# Tuning a helical minibinder against a Sporocytophaga outer membrane beta-barrel protein

The target, an outer membrane protein beta-barrel domain-containing protein from Sporocytophaga: MGLKFAPGFSFNRVSADDKAAVDFKGNGLGIRFIAGPEVYFLIGDNAAFVTGVWFSSRRVGIKYVGAGTSAKETYNLQYISLPAYLKLYTNEIATDMKVYFNVGGSFDVKIKDNVIKTDLTDSYIRKWRPIDATILLGTGIQLQMGESTFLLAGVSYNRGLINAASKRRFDVPDKSGNTIDPKLKINTDLISLDLGLRF

The starting binder, 83 residues long: SMIGTGIKILKQIKKVMKADDDDESEEKIDRYARKLLRLIIQFLQAMLKFAEEQKNAGHNVFEYGMAIISIKSLIQIIREALQ

Backbone model:
């Protein structure tokens, strides 16, 4: 079994219809984290399949630019994350020390969302999707601390694959003045420092 | 039971993904996601039982103690989200 704590920088990617007169951009980053228990299924001496249940926190920032003005919004998203990834080990690089590489993903279920800040009268995103999926990539060092206890330290990237936004408050003008669906897409990212125990 | 609950979780993930792909109503997708959260609690309860058994047997008492706290916290967080 294992425990993970992975503080890091949460940011996001934003896209929208090119026809929209309003530009939609990602805005800033914030400190968020992943934490929770893990289960290791060892595959020989040099690999493990890892799953678990994590708390995963993300920040979304959006900037809206149009008609010579701009507005910003920041949101919190909180998920329960179900990771599934392979941890691939090198041979020892020093006494009791191995390098690892993580490759896999997670399926995330939203448990909370809220507005942190908005420049608008009401927040533009009305609903967030109840699910996400991520790609998980990481690398680090595993140090044997005792007979059955290992300390892990590394870095990882968690890339959201599903549009996190579900519903917006209103449509926007296109460049001809018609009202259109901006087709707003927002995907989360997290780059983190991973700290862990395996026992 | 951990394996059994894990299989139920995978099946429920497939249902949620299919409902999302089929553009089902948001209410239906939310019901399926909430059912998935309840299955996750069952999985966490199985993990908790295993961790308690290991700690009571004297294995890695400090580490399993921390795991027990983490698992209980996650269960509470999910229960509050389901209210």
């Amino acid at each position: 079994m294992g425990l993970k704590f992975a503080p890091g920088f949460s940011f996001n990617r934003v896209s929208a219809d090119d026809k929209a007169a309003v530009d939609f951009k990602g805005n800033g980053l914030g400190i968020r984290f992943i934490a929770g228990p893990e289960v290791y299924f060892l595959i020989g001496d040099n690999a493990a399949f890892v799953t678990g249940v994590w708390f995963s926190s993300r920040r979304v920032g959006i900037k809206y630019v149009g008609a010579g003005t701009s507005a910003k919004e920041t949101y919190n998203l909180q998920y329960i994350s179900l990771p599934a990834y392979l941890k691939l080990y090198t041979n020892e690089i020093a006494t009791d020390m191995k390098v690892y590489f993580n490759v896999g993903g997670s399926f995330d279920v939203k448990i909370k969302d809220n507005v942190i800040k908005t420049d608008l009268t009401d927040s533009y995103i009305r609903k967030w999707r109840p699910i996400d999926a991520t790609i998980l990539l990481g690398t680090g060092i595993q140090l044997q601390m005792g007979e059955s206890t290992f300390l892990l330290a590394g870095v990882s990237y968690n890339r959201g694959l599903i549009n996190a936004a579900s519903k917006r408050r209103f449509d926007v003008p296109d460049k001809s003045g018609n009202t259109i669906d901006p087709k707003l897409k927002i995907n989360t990212d997290l780059i983190s420092l991973d700290l862990g125990l395996r026992f | 039971s951990m394996i059994g609950t894990g299989i139920k979780i995978l099946k429920q993930i497939k249902k949620v993904m299919k409902a999302d792909d089929d553009d089902e109503s948001e209410e239906k997708i939310d019901r399926y996601a909430r059912k998935l959260l309840r299955l996750i609690i069952q999985f966490l309860q199985a993990m908790l039982k295993f961790a308690e058994e290991q700690k009571n047997a004297g294995h890695n008492v400090f580490e399993y103690g921390m795991a027990i706290i983490s698992i209980k916290s996650l269960i509470q967080i999910i229960r509050e989200a389901l209210q």

The site lay mostly on the target's strands and was largely hydrophobic. Binder helix 1 rested on target F107 and I131, helix 2 ran past V109, I80 and V53, and helix 3 stretched from F199 and L3 across P37 and F55 to I111. Target K127, R129, K167, S148 and T149 offered polar partners.

All structures and changes in binding described here were computed, not measured. Each candidate was made from, and compared with, the best design so far, called the baseline.

## The surface around target P37 and V53

The first candidate changed M to E at position 47 and Y to L at position 64, and was predicted to bind more weakly. Binder M47, in helix 2, had rested on target P37, and Y64, in helix 3, on M1 and F199. No reliable pose emerged, so the new contacts were unknown. A charge on a nonpolar surface or the loss of a broad aromatic ring could each have been responsible.

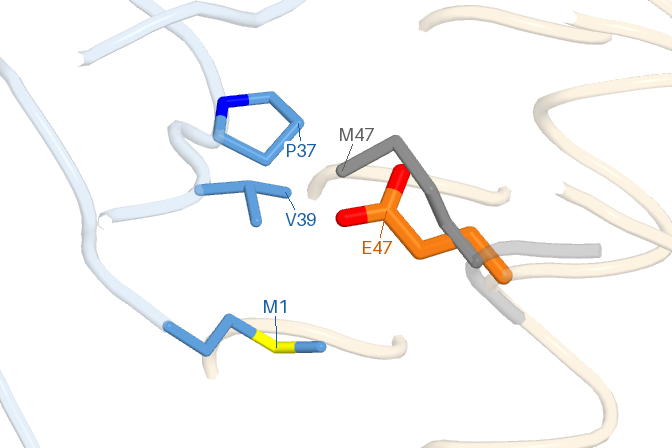
M to E at binder position 47 near target M1, P37 and V39, with the old side chain gray, the new one orange and target residues blue. Throughout, dashed lines are the polar contacts of just the one model drawn; the text counts only contacts that most of the models share.

Changing F to W at position 43, in helix 2, left predicted binding about the same. The larger ring kept the contact with target V53 and also reached G52. Elsewhere, binder F50 lost target M1, while binder E26 gave up packing against K127 and gained a hydrogen bond to S166. There seemed to be room for tryptophan, but no net reward.

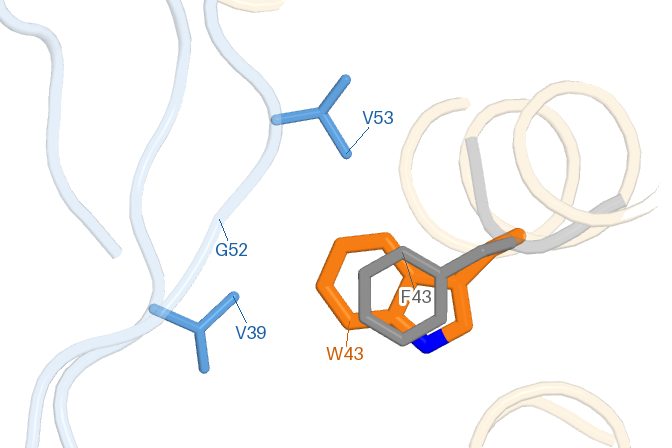
F to W at binder position 43, beside target V39, G52 and V53.

For M to L at position 17 together with L to V at position 74, the predicted effect was neutral. In helix 1, L17 lay against target F107 as methionine had. In helix 3, L74 had covered target P37, V53 and F55, whereas the shorter valine only grazed P37, V53 and I80. Binder I77 picked up F55, perhaps compensating, and binder E26 traded some contact with target K127 and K167 for a hydrogen bond to S166.

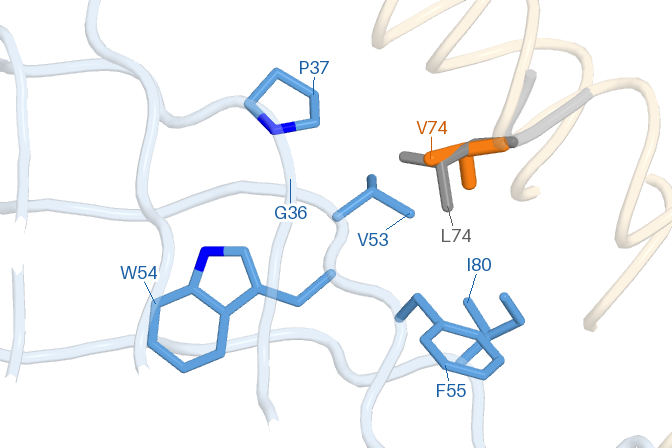
L to V at binder position 74, among target G36, P37, V53, W54, F55 and I80.

## Along helix 3 and its neighbors

The next candidate, I to Q at position 69 with S to N at position 70, was predicted to destabilize the complex. Binder I69 had no consistent target contact, and S70 only brushed target L3, G36 and P37. The variant could not be placed with confidence. Asparagine may have been too bulky for the space serine occupied, though this pair alone could not show that.

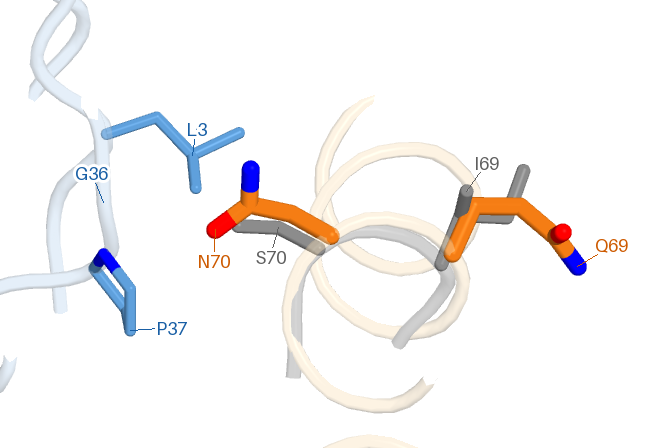
S to N at binder position 70 and I to Q at position 69, with target L3, G36 and P37.

Combining F to I at position 43 with E to V at position 63 was predicted to diminish binding sharply. Binder F43 had leaned on target V53, while E63 had hydrogen-bonded to T149 and lain against F199. The new pose was uncertain. Valine cannot make that side-chain hydrogen bond, and both replacements are beta-branched, which helices tend to disfavor, so either change could have contributed.

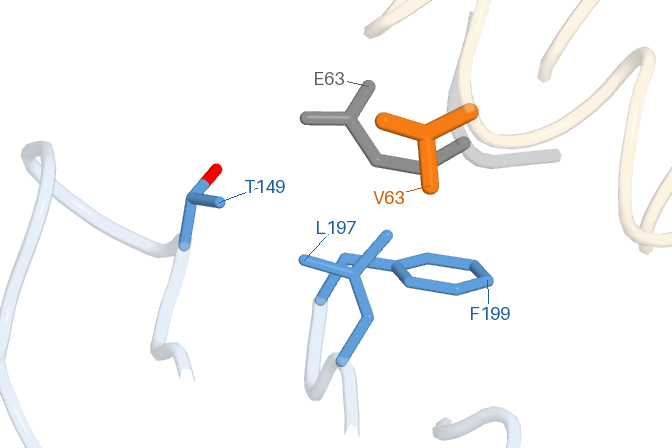
E to V at binder position 63, near target T149, L197 and F199.

With I to K at position 71 and I to M at position 77, the predicted effect was strongly negative. Binder I71 had sat on target P37, and I77 had made only glancing contact with I111. Again there was no trustworthy pose. Lysine was a plausible culprit, since burying a charge against a nonpolar ring is costly.

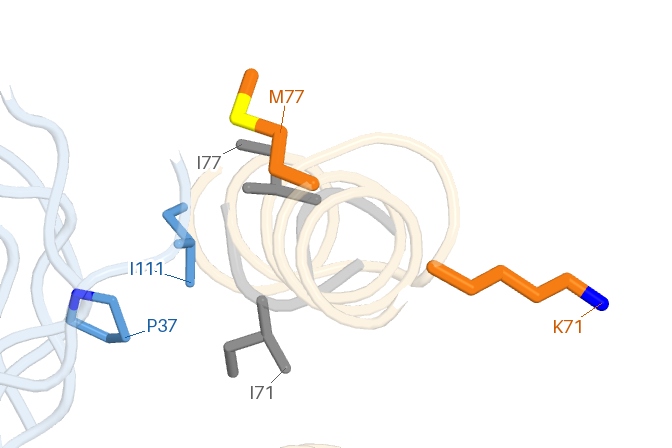
I to M at binder position 77 and I to K at position 71, laid onto the earlier design's pose with target P37 and I111.

On its own, L to I at position 74 made little difference to predicted binding. Isoleucine held on to target P37 and V53 but no longer reached F55. Together with the earlier valine, this suggested that the position tolerated several aliphatic shapes.

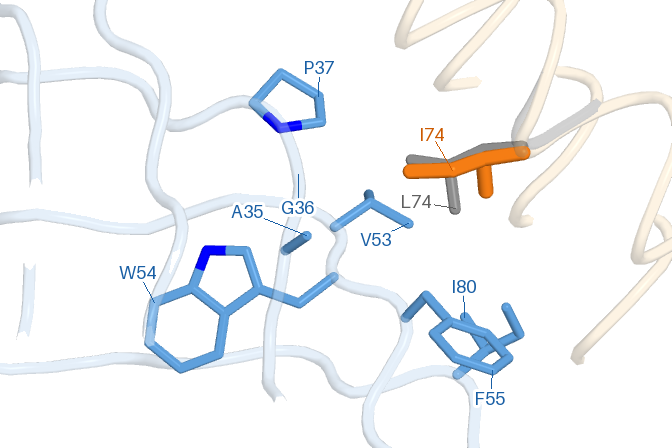
L to I at binder position 74, among target A35, G36, P37, V53, W54, F55 and I80.

A candidate carrying S to N at position 73 and I to M at position 77 was predicted to bind more tightly, and it became the baseline. Neither serine nor asparagine at 73 touched the target consistently. Where I77 had skimmed target I111, M77 settled against F55, and a flexible, sulfur-containing side chain generally suits an aromatic partner. That made M77 the likelier contributor, although the two changes were not separated. It also strengthened the suspicion against K71 in the earlier pair.

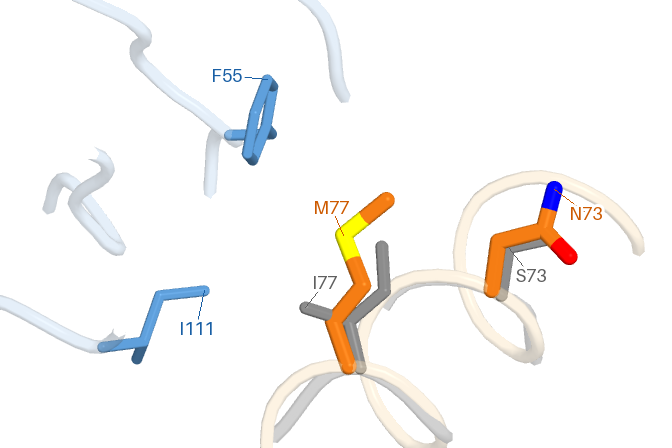
I to M at binder position 77 and S to N at position 73, with target F55 and I111.

Predicted binding held roughly steady after F to P at position 62. Neither residue had a lasting target contact, though binder M66 lost its hold on target L3. Proline was probably tolerated because it sat near the start of helix 3, where its missing backbone NH matters little. The change was not kept.

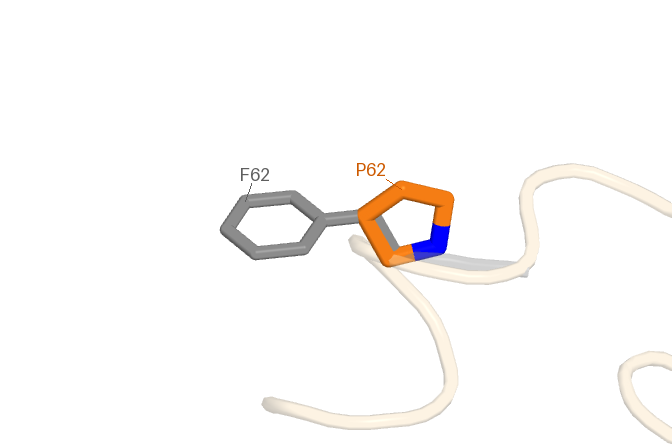
F to P at binder position 62, with no target residue close enough to be drawn.

## Near target F55 and I111

Changing M to I at position 77 along with A to V at position 81 was predicted to destabilize the complex greatly. Binder M77 had met target F55, and A81 had fitted against I111. The variant gave no dependable pose. It undid the methionine and added bulk near the end of helix 3, and the cost could not be divided between the two.

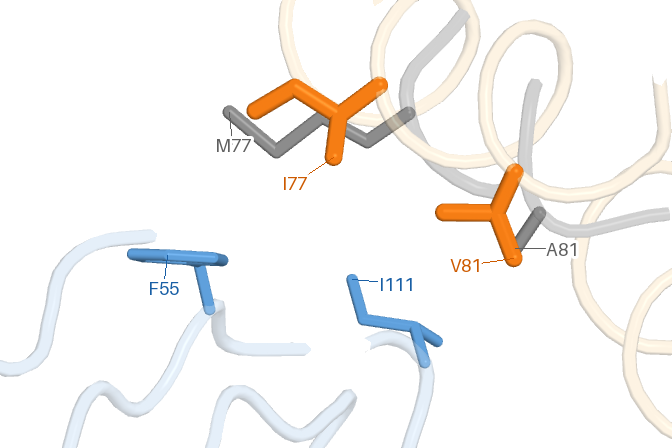
M to I at binder position 77 and A to V at position 81, with target F55 and I111.

Pairing F to W at position 43 with A to V at position 81 was predicted to diminish binding. Binder W43 again added target G52 to the V53 contact, V81 met I111 as alanine had, and binder E26 stopped packing against K167. These contacts did not explain the drop. Because tryptophan had been neutral on the earlier baseline, suspicion fell on valine, which may fit less comfortably there and favors helices less than alanine does.

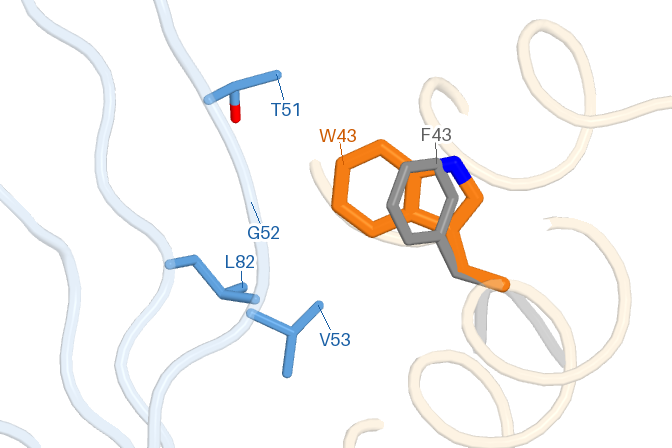
F to W at binder position 43, beside target T51, G52, V53 and L82.

## The margins of the interface

Tried alone, I to Q at position 69 had essentially no predicted effect. Glutamine, like isoleucine, made no regular contact with the target. This pointed to N70 as the likelier problem in the earlier pair, although the baseline had since changed.

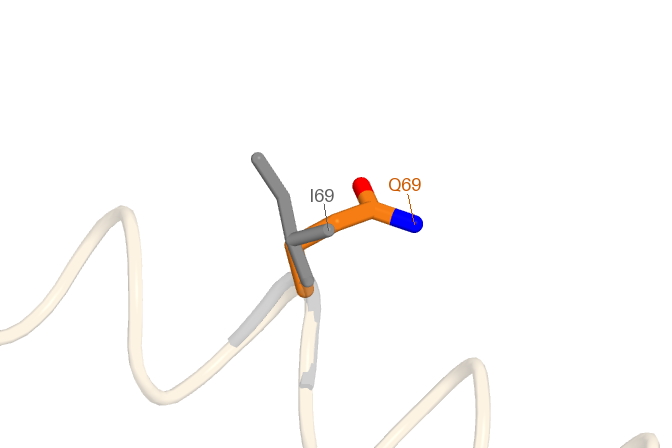
I to Q at binder position 69, with no target residue close enough to be drawn.

A change of E to P at position 26, early in helix 2, was predicted to neither boost nor diminish binding appreciably. Glutamate had packed against target K127 and K167 and formed salt bridges with both, whereas proline scarcely reached K127. Those charge pairs apparently added little, as is common when water competes for exposed charges.

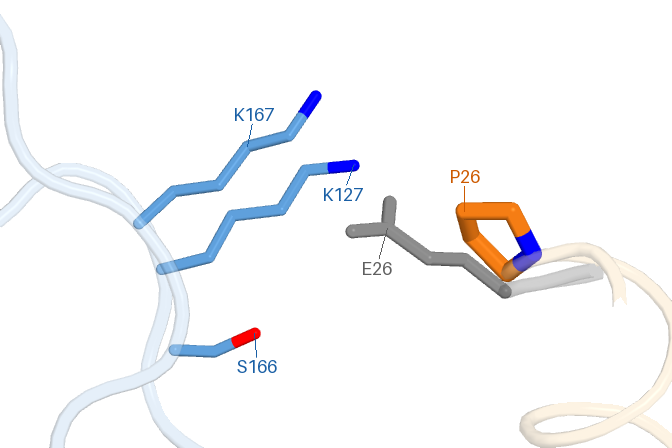
E to P at binder position 26, near target K127, S166 and K167.

The candidate with M to L at position 66 was predicted to bind about as tightly as the baseline. Both side chains rested on target L3 from helix 3, consistent with one medium-sized hydrophobic residue standing in for another.

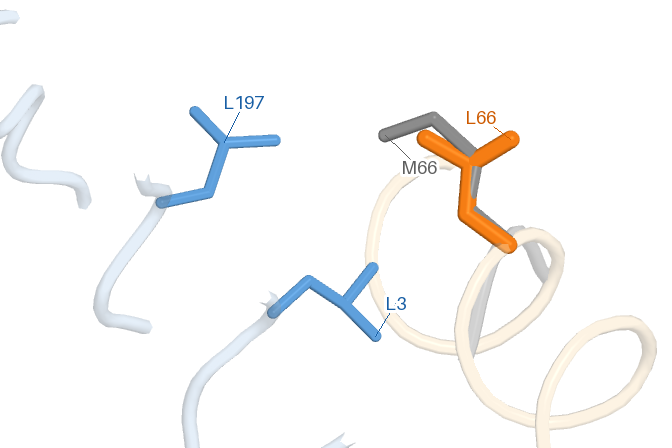
M to L at binder position 66, beside target L3 and L197.

Changing D to F at position 20, in helix 1, was predicted to boost binding greatly, and this candidate became the baseline. Aspartate had formed a salt bridge with target R129 and touched I131. Phenylalanine lay against R129, I131 and I162, while binder E26 lost its contacts with K127 and its packing against K167. The ring probably covered nonpolar surface that aspartate served poorly, and arginine, with its long chain and flat charged end, can be a good partner for an aromatic ring.

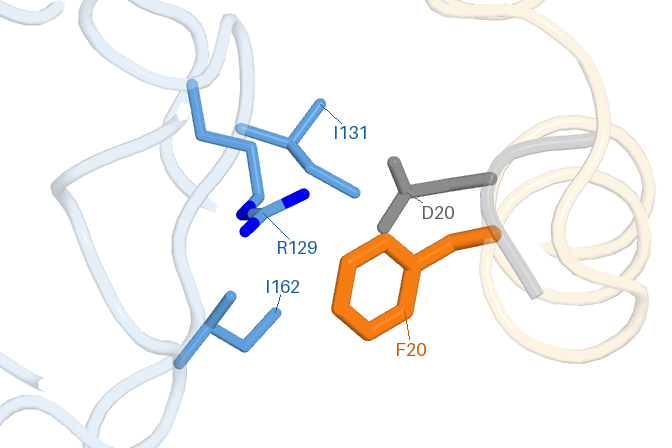
D to F at binder position 20, with target R129, I131 and I162.

## The whole interface

The best design carried forward D to F at position 20, S to N at position 73 and I to M at position 77. It had a confidently modelled interface and was predicted to bind far more tightly than the starting binder.

Its sequence: SMIGTGIKILKQIKKVMKAFDDDESEEKIDRYARKLLRLIIQFLQAMLKFAEEQKNAGHNVFEYGMAIISIKNLIQMIREALQ

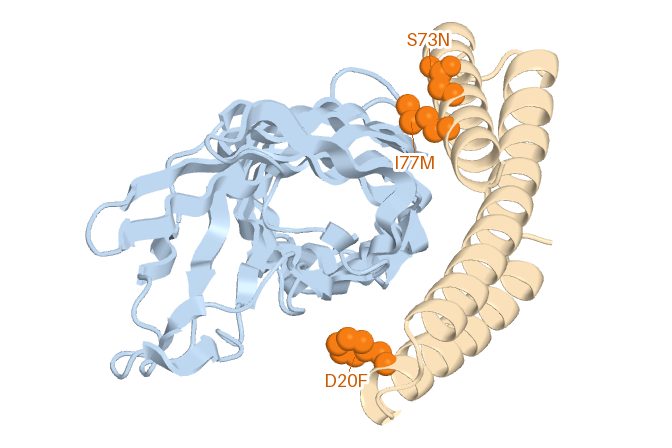
The final complex, with the target pale blue, the binder pale orange and side chains that differ from the start as orange spheres.

The predictions favored broad hydrophobic coverage of this target. The clearest preference was for an aromatic ring at binder position 20, against target R129, I131 and I162. Methionine at 77, against target F55, was also favored, though only in the company of N73. Binder I13, V16, M17, L36, L37, I40, L44 and I78 supplied further packing, mostly without being tested.

Binder position 43 accepted F or W, position 66 accepted M or L, and position 74 accepted several aliphatic residues. Positions 26, 62 and 69 appeared permissive, and the salt bridges at 20 and 26 looked dispensable.

With less certainty, since the evidence came from paired changes, the predictions favored keeping binder M47 and I71 nonpolar over target P37, Y64 aromatic by M1 and F199, and E63 able to hydrogen-bond to T149. They argued against putting charges on the P37 surface and against enlarging the small side chains at binder positions 70 and 81.